The target is a DUF1330 domain-containing protein from Paenibacillus.

Target sequence: MSAYVIFIREHSHDPEELRIYSQKAPGGLAGHPVTPLAVYGTHEVIEGPAIEGAAILEFPSIEAAKVWYYSPAYQDAVQHRLRGGTYRGIIVEGVSAAASE

Starting nanobody, numbered sequentially: QVQLQESGGGLVQAGGSLRLSCTTSGFTISLYELSWFRQAPGEEREFVGRIYGDDGSTRYADSVKGRFTISRDNAKNTFYLQMNSLKTEDTAVYYCAAFSPKRRRKYWGQGTQVTVSS

Folding the sequences together gives this model.
């Protein structure tokens, strides 16, 4: 089952830390089976409080997503994201691609 | 339960000084990164300064470098923001925050008002 990592940036507080994150985060993806689906592109809030943006990353499984998230390279980068802003982050299991009909 | 409470805000004249305190409970402050942020009316909350847990190193926003100093007293579970040479643009609500890299958790105080008059 595919898995999706969703980050919602609610507020930015420290732009320098977010800049450092943006420099380090691509290196943390290296060697992981990730497909970026959305990366803080244009968004519209249709329900609930305002946000600054969202990112969606696809992995082949929840385990692959966790291997990436907890990897030493990403954990070094993520400290800068969490210092720099307020986020919500989740890993959610996707539906199967319909292989039978 | 983790708690942070700011104190020491008030009205001060431009060029003056003020010291803010953040009293904490529910955690060992030497294990956390301790920060000050501020928010002026109609503005987003912005970074002011940080003291890192283990080595005590500090970082400040460019707008406050040389004027503001962060310190901590681990025995009192309290950390401070010394604000010198205050300017009217320093007027804001000041928030203390604590961040645990290992727990990936940030905790906020309730804020204290600082008003710098000309």
């Amino acid at each position: 089952m595919s898995a999706y990592v969703i980050f919602i940036r609610e507020h930015s507080h420290d732009p320098e830390e977010l800049r450092i994150y943006s420099q380090k985060a691509p290196g943390g993806l290296a060697g992981h089976p990730v497909t970026p689906l959305a990366v803080y592109g244009t968004h519209e809030v249709i329900e609930g409080p305002a946000i600054e943006g969202a990112a969606i990353l696809e992995f082949p499984s929840i385990e692959a997503a966790k291997v990436w998230y907890y990897s030493p390279a990403y954990q070094d980068a993520v400290q800068h994201r969490l210092r720099g802003g307020t986020y919500r982050g989740i890993i959610v299991e996707g539906v199967s691609a319909a292989a039978s009909e | 339960q983790v708690q942070l409470q700011e104190s020491g805000g008030g009205l001060v004249q431009a060029g003056g000084s003020l010291r803010l305190s953040c009293t904490t409970s529910g955690f060992t402050i030497s294990l956390y990164e301790l920060s000050w942020f501020r928010q002026a009316p109609g503005e987003e909350r912005e970074f002011v300064g940080r003291i890192y847990g283990d080595d005590g190193s500090t970082r400040y926003a460019d707008s406050v470098k040389g004027r503001f100093t962060i310190s901590r007293d681990n025995a009192k579970n309290t950390f401070y923001l010394q604000m010198n040479s205050l300017k009217t643009e320093d007027t804001a609500v000041y928030y203390c925050a604590a961040f645990s890299p290992k727990r990936r958790r940030k905790y906020w105080g309730q804020g204290t008002q600082v008003t710098v008059s000309s």

All structures and binding changes described here are computed predictions, not experimental observations.

The first candidate makes two swaps in the binder's CDR3, Arg104Pro and Lys106Val. Arg104 rests against target Tyr69 and Leu82 and hydrogen-bonds to Gln75, while Lys106 bonds to the backbone of target Leu82 and Arg83. The pair scores below the starting design, which remains the reference. The model cannot place this binder reliably, so lost hydrogen bonding is only a possible cause.

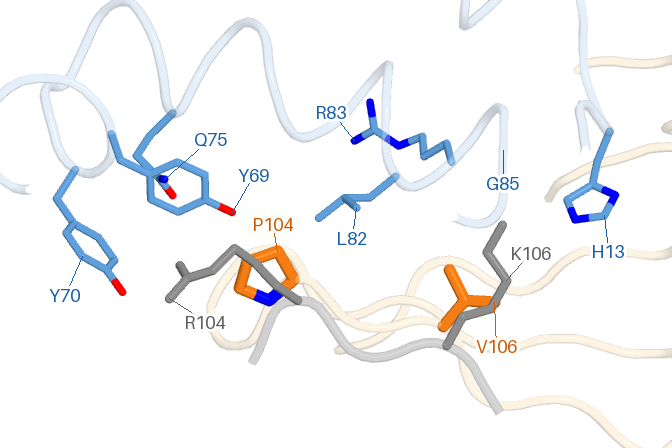
Arg104Pro and Lys106Val near target Tyr69, Gln75, Leu82 and Arg83, with old side chains gray, new ones orange and target residues blue. These views use one predicted model apiece and draw its polar contacts as dashes; a bond that most other predictions lack is treated as absent in the text.

Arg59Leu replaces a CDR2 arginine that forms salt bridges with target Asp14 and Glu17. It is predicted to impair binding. No dependable pose emerges, but leucine presumably cannot satisfy this acidic patch.

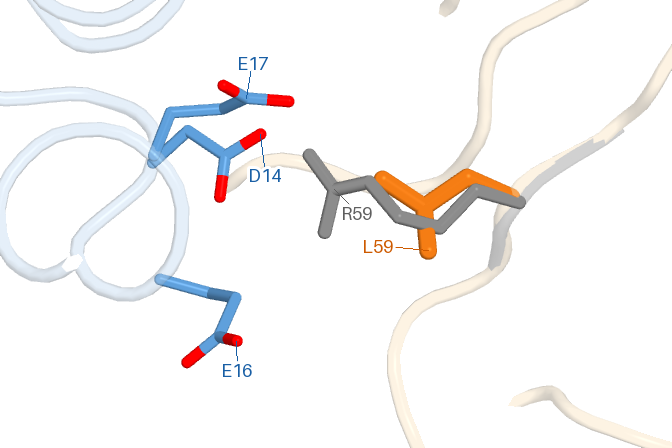
Arg59Leu overlaid on the reference pose beside target Asp14, Glu16 and Glu17.

Ile29Phe changes a CDR1 residue with no consistent target contact. The candidate ranks better and becomes the reference. Phenylalanine makes no lasting contact either, so the interface does not explain the gain.

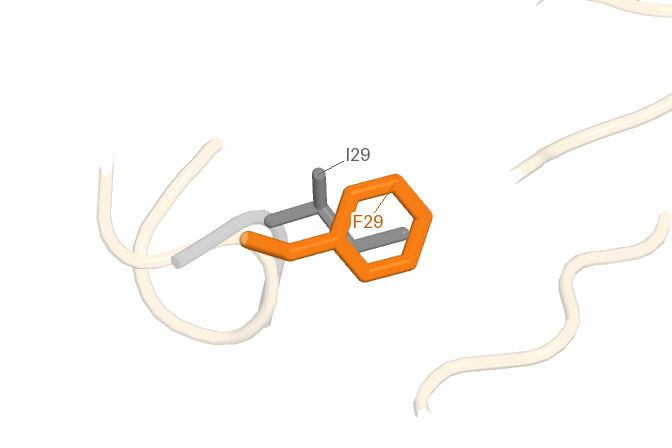
Ile29Phe, with no target residue near enough to draw.

The next candidate combines Phe29Ile, Glu33Asp and Gly53Ser. Of the old residues, only Glu33 in CDR1 engages the target, lying against Arg83 in a salt bridge. This combination scores far below the reference. Its placement is uncertain, and the loss cannot be assigned to one swap.

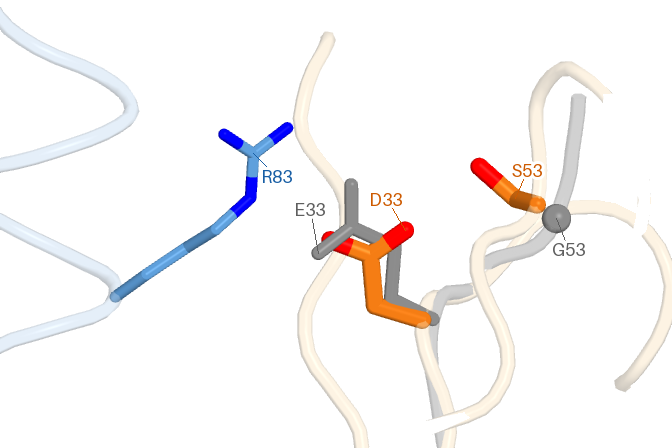
Glu33Asp and Gly53Ser overlaid on the reference pose near target Arg83.

Lys106His replaces the lysine that leans on target Arg83 and bonds to the backbone there and at Leu82. The result is expected to be a weaker binder. The pose is unresolved, leaving the cause open.

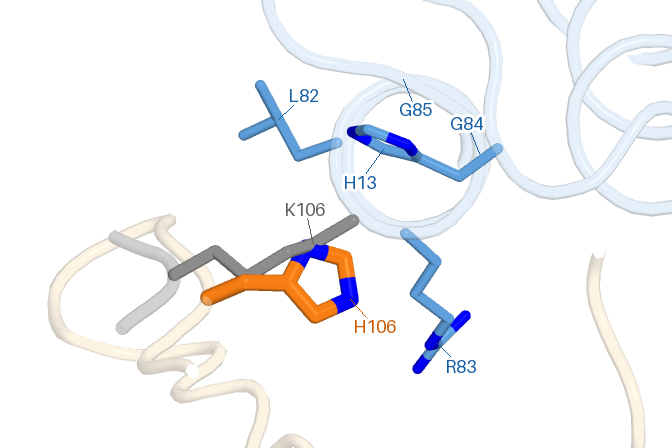
Lys106His near target His13, Leu82, Arg83 and Gly85.

Glu33Asp and Lys106His now come together, changing both the salt bridge to target Arg83 and the partner of the nearby target backbone. The candidate scores above the reference, and both swaps are kept. Asp33 retains the bridge without the packing, and His106 reproduces the lysine's contacts. Binder Arg50 leaves target Arg83, and binder Arg59 loses its bridge to target Glu17. Since histidine alone ranks worse, it seems to need the shorter acid at position 33.

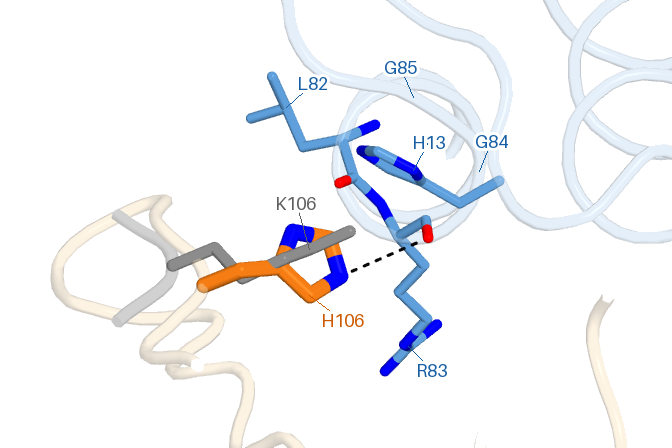
Lys106His from the paired swap, with target His13, Leu82, Arg83 and Gly85.

Pro101Leu alters a CDR3 proline that only grazes target Gln79 and Arg83. The swap is predicted to stabilize the complex and is carried forward. Leu101 settles against target Gln79, binder His106 gains contact with target His13, and binder Glu44 no longer sits near the like-charged target Glu52. Leucine probably covers surface that proline cannot reach.

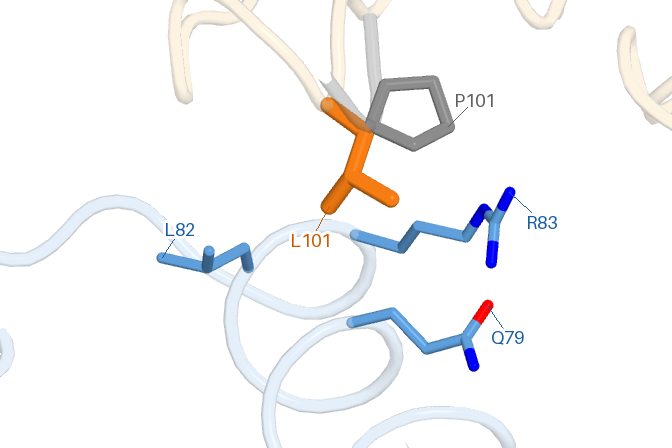
Pro101Leu beside target Gln79, Leu82 and Arg83.

Leu31Lys, Gly53Ser and Arg104Pro follow as a set. Leu31 and Gly53 have no persistent target contact, whereas Arg104 hydrogen-bonds to target Tyr69 and Gln75 and rests on Tyr69 and Leu82. The set ranks better and becomes the reference. Lys31 stays off the interface, Ser53 brushes target Arg83, and Pro104 keeps only the Leu82 contact. Binder Leu101 now also meets target Arg83, and binder His106 bonds to the backbone of target Gly85. CDR3 may be better seated, though no single swap can take the credit.

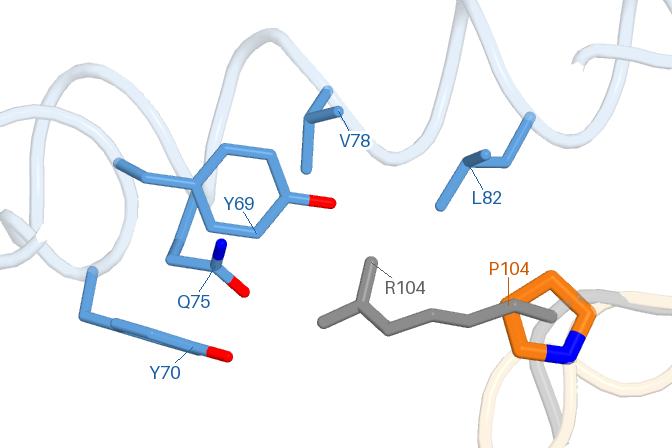
Arg104Pro among target Tyr69, Tyr70, Gln75, Val78 and Leu82.

Leu101Pro puts proline back where leucine lies against target Gln79 and Arg83. It is predicted to destabilize the complex greatly. Proline hardly reaches either residue, binder Asp54 loses a salt bridge to target Arg83, and binder His106 parts from target His13 and Gly85. The leucine thus appears to support contacts beyond its own.

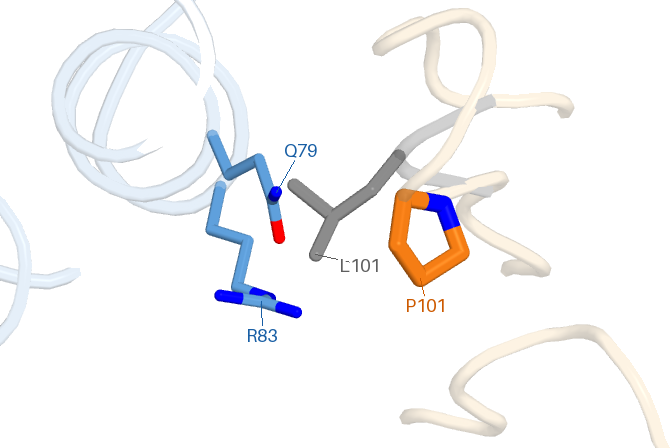
Leu101Pro near target Gln79 and Arg83, with the reference binder overlaid on the new pose.

His106Leu replaces a ring that touches target His13 and Arg83 and hydrogen-bonds to the backbone of Leu82 and Gly85. This candidate ranks worse. Leucine contacts only target His13, which in turn loses binder Trp108. A purely nonpolar side chain cannot make the backbone bonds, and that likely contributes.

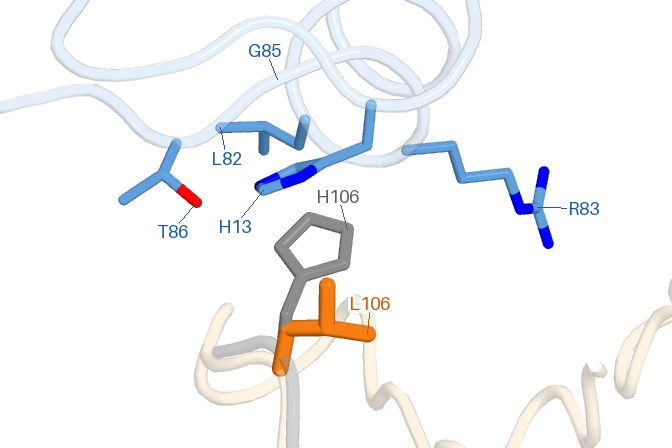
His106Leu with target His13, Leu82, Arg83 and Gly85.

Another candidate joins Tyr52Lys, Asp54Glu and His106Trp. In CDR2, Tyr52 hydrogen-bonds to target Glu17 and lies against Glu17 and Arg83, while Asp54 pairs with that arginine. His106 holds the target backbone. The trio is expected to be a much weaker binder. Glu54 keeps the salt bridge, and Trp106 keeps the packing without the hydrogen bonds. Binder Lys52 and Arg50 both sit close to target Arg83, so charge repulsion may add to the cost, but the effects are not separable.

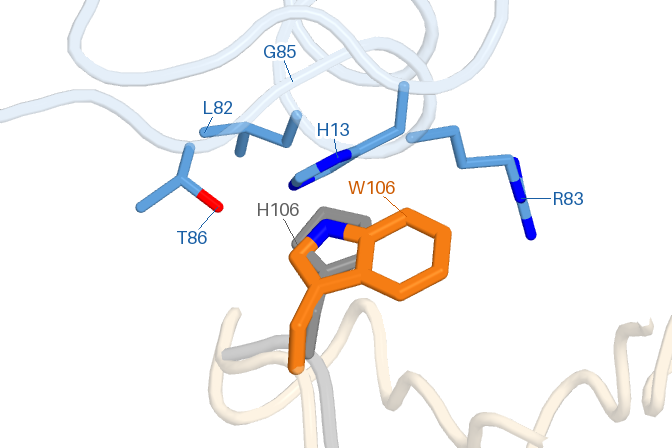
His106Trp beside target His13, Leu82, Arg83 and Gly85.

Asp33Glu, Phe99Asp and His106Gln all change partners of target Arg83: its salt-bridged aspartate, a CDR3 phenylalanine that also covers target Leu82, and the backbone-bonding histidine. Together they rank far worse. There is no trustworthy pose, although placing a charge against the nonpolar Leu82 is a plausible liability.

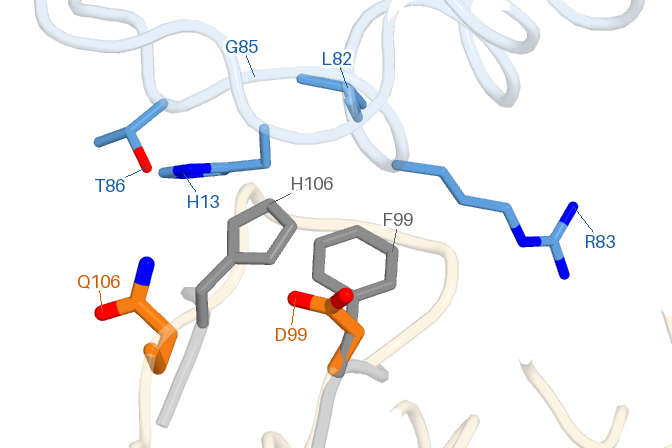
His106Gln and Phe99Asp overlaid on the reference pose near target His13, Leu82 and Arg83.

Tyr52Gln changes only the tyrosine that spans target Glu17 and Arg83. It is predicted to impair binding severely. Glutamine scarcely meets either residue. Binder His106 also stops packing against target Arg83 and bonds to its backbone instead of those of Leu82 and Gly85. The aromatic ring probably supplies a broad surface that helps organize this region.

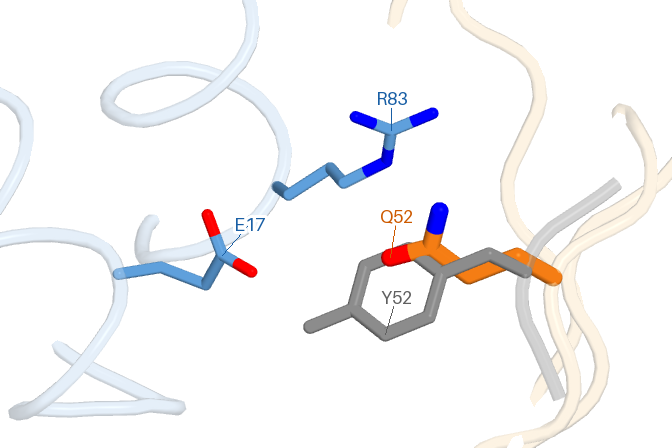
Tyr52Gln with target Glu17 and Arg83.

Arg50Gln, Asp54Gln and Arg59His change charged CDR2 residues. Arg50 bridges to target Asp14 and Glu17, Asp54 to target Arg83, and Arg59 to target Asp14 while touching Glu16. The candidate scores far below the reference. Its binding mode is unclear, but the loss of complementary charges is a reasonable explanation.

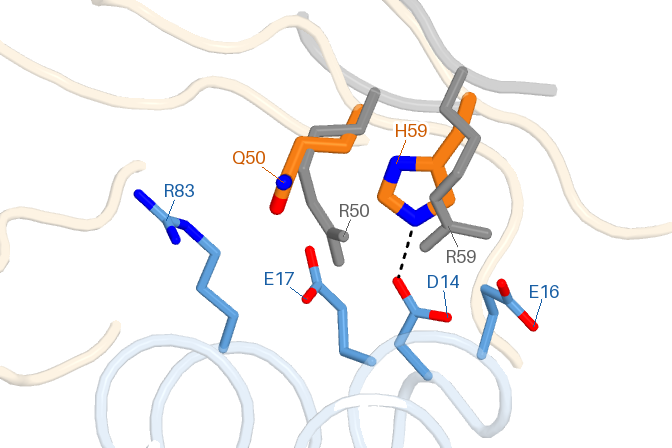
Arg59His and Arg50Gln near target Asp14, Glu16, Glu17 and Arg83.

In CDR3, Phe99Ala, Leu101Ser and His106Val replace side chains that together cover target His13, Gln79, Leu82 and Arg83. A much weaker binder is expected. The model settles on no clear arrangement, and the smaller residues presumably leave much of that surface uncovered.

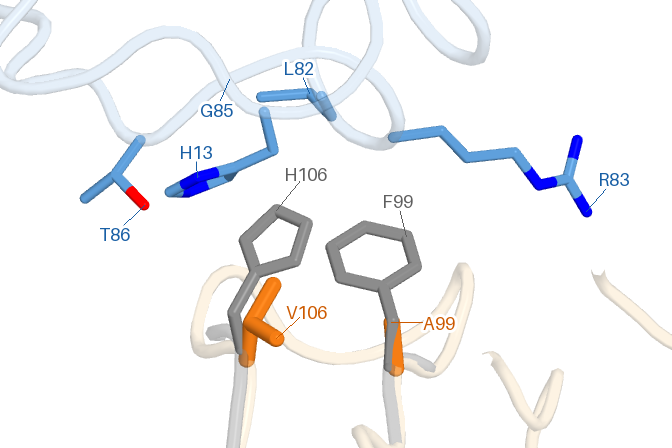
His106Val and Phe99Ala overlaid on the reference pose beside target His13, Leu82 and Arg83.

Tyr52Phe keeps the ring that lies against target Glu17 and Arg83 but omits the hydroxyl available for bonding to Glu17. It ranks worse. Phe52 still meets target Arg83 but no longer Glu17, and binder Asp54 loses its salt bridge. The penalty is smaller than with glutamine, suggesting that ring and hydroxyl each contribute.

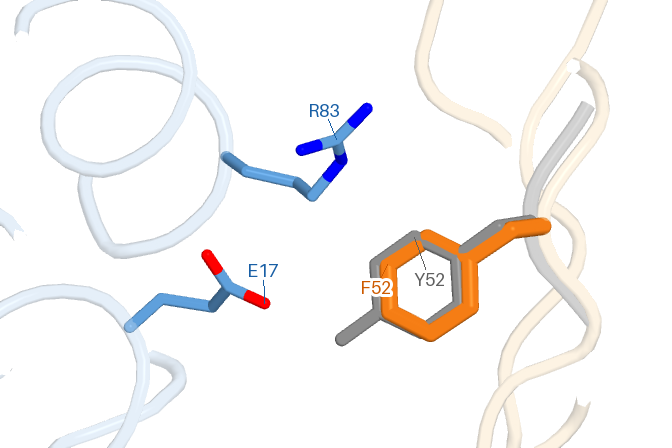
Tyr52Phe with target Glu17 and Arg83.

Arg59His, on its own, replaces the arginine that pairs with target Asp14 and touches Glu16. The swap is predicted to destabilize the complex substantially. His59 hydrogen-bonds to target Glu16 and contacts Ile20, and the binder shifts. Despite some new contacts, its Phe37, Phe47 and Phe99 leave target His13, Asp14 and Leu82, respectively. Taken with Arg59Leu, this suggests that a long, positive side chain helps anchor the pose.

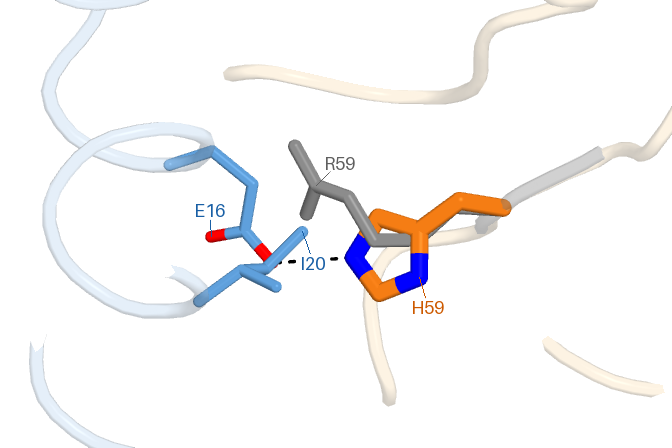
Arg59His near target Glu16 and Ile20, with the reference binder overlaid on the new pose.

Leu101Pro and His106Leu together replace the leucine on target Gln79 and Arg83 and the histidine bonded to the target backbone. The candidate ranks far worse. Both new residues only skim the target, and binder Asp54 loses its bridge to target Arg83. Binder Phe47 gains a backbone bond to target His13 and binder Phe99 reaches target Gln79, apparently without compensating. The result agrees with each swap tested separately.

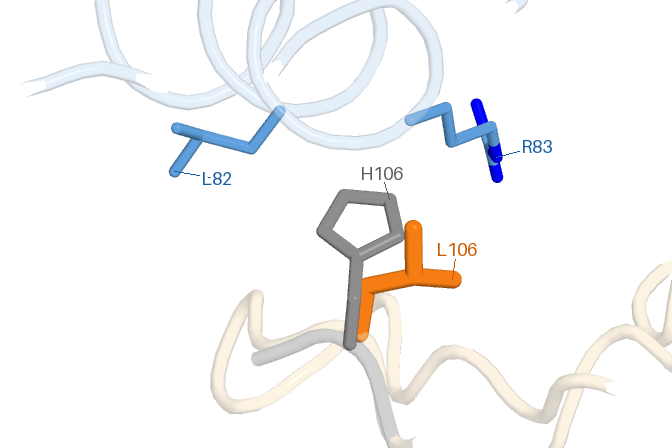
His106Leu near target Leu82 and Arg83, with the reference binder overlaid on the new pose.

The best design overall carries Ile29Phe, Leu31Lys, Glu33Asp, Gly53Ser, Pro101Leu, Arg104Pro and Lys106His. It scores far above the starting nanobody, and its interface is predicted with confidence.

Final sequence: QVQLQESGGGLVQAGGSLRLSCTTSGFTFSKYDLSWFRQAPGEEREFVGRIYSDDGSTRYADSVKGRFTISRDNAKNTFYLQMNSLKTEDTAVYYCAAFSLKRPRHYWGQGTQVTVSS

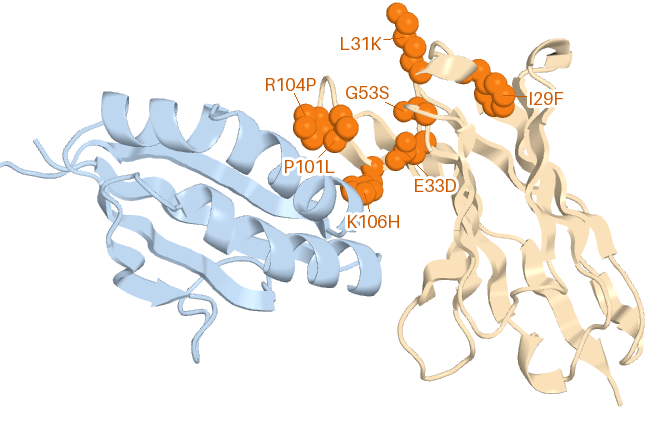
The final complex, with the target pale blue, the binder pale orange and side chains that differ from the start as orange spheres.

The predictions favor a binder that surrounds target Arg83, with acids at positions 33 and 54 and packing from Tyr52, Phe99, Leu101 and His106. They favor arginines at binder positions 50 and 59 facing the acidic patch of target Asp14 and Glu17, with tyrosine at 52 also bonding to Glu17. Along the target helix bearing Gln79 and Leu82, bulky nonpolar residues suit binder positions 99 and 101, and proline is accommodated at 104 in the final context. Position 106 does best with a side chain that hydrogen-bonds to the target backbone, here histidine together with Asp33. Binder framework residues Phe37, Phe47 and Trp108 complete the interface at target His13 and Asp14.

The predictions argue against proline at 101, leucine at 106, and giving up Tyr52 or Arg59. Less directly, because the evidence comes from combined swaps, they also disfavor neutralizing CDR2 charges, shrinking the packing residues of CDR3, and adding positive charge beside target Arg83.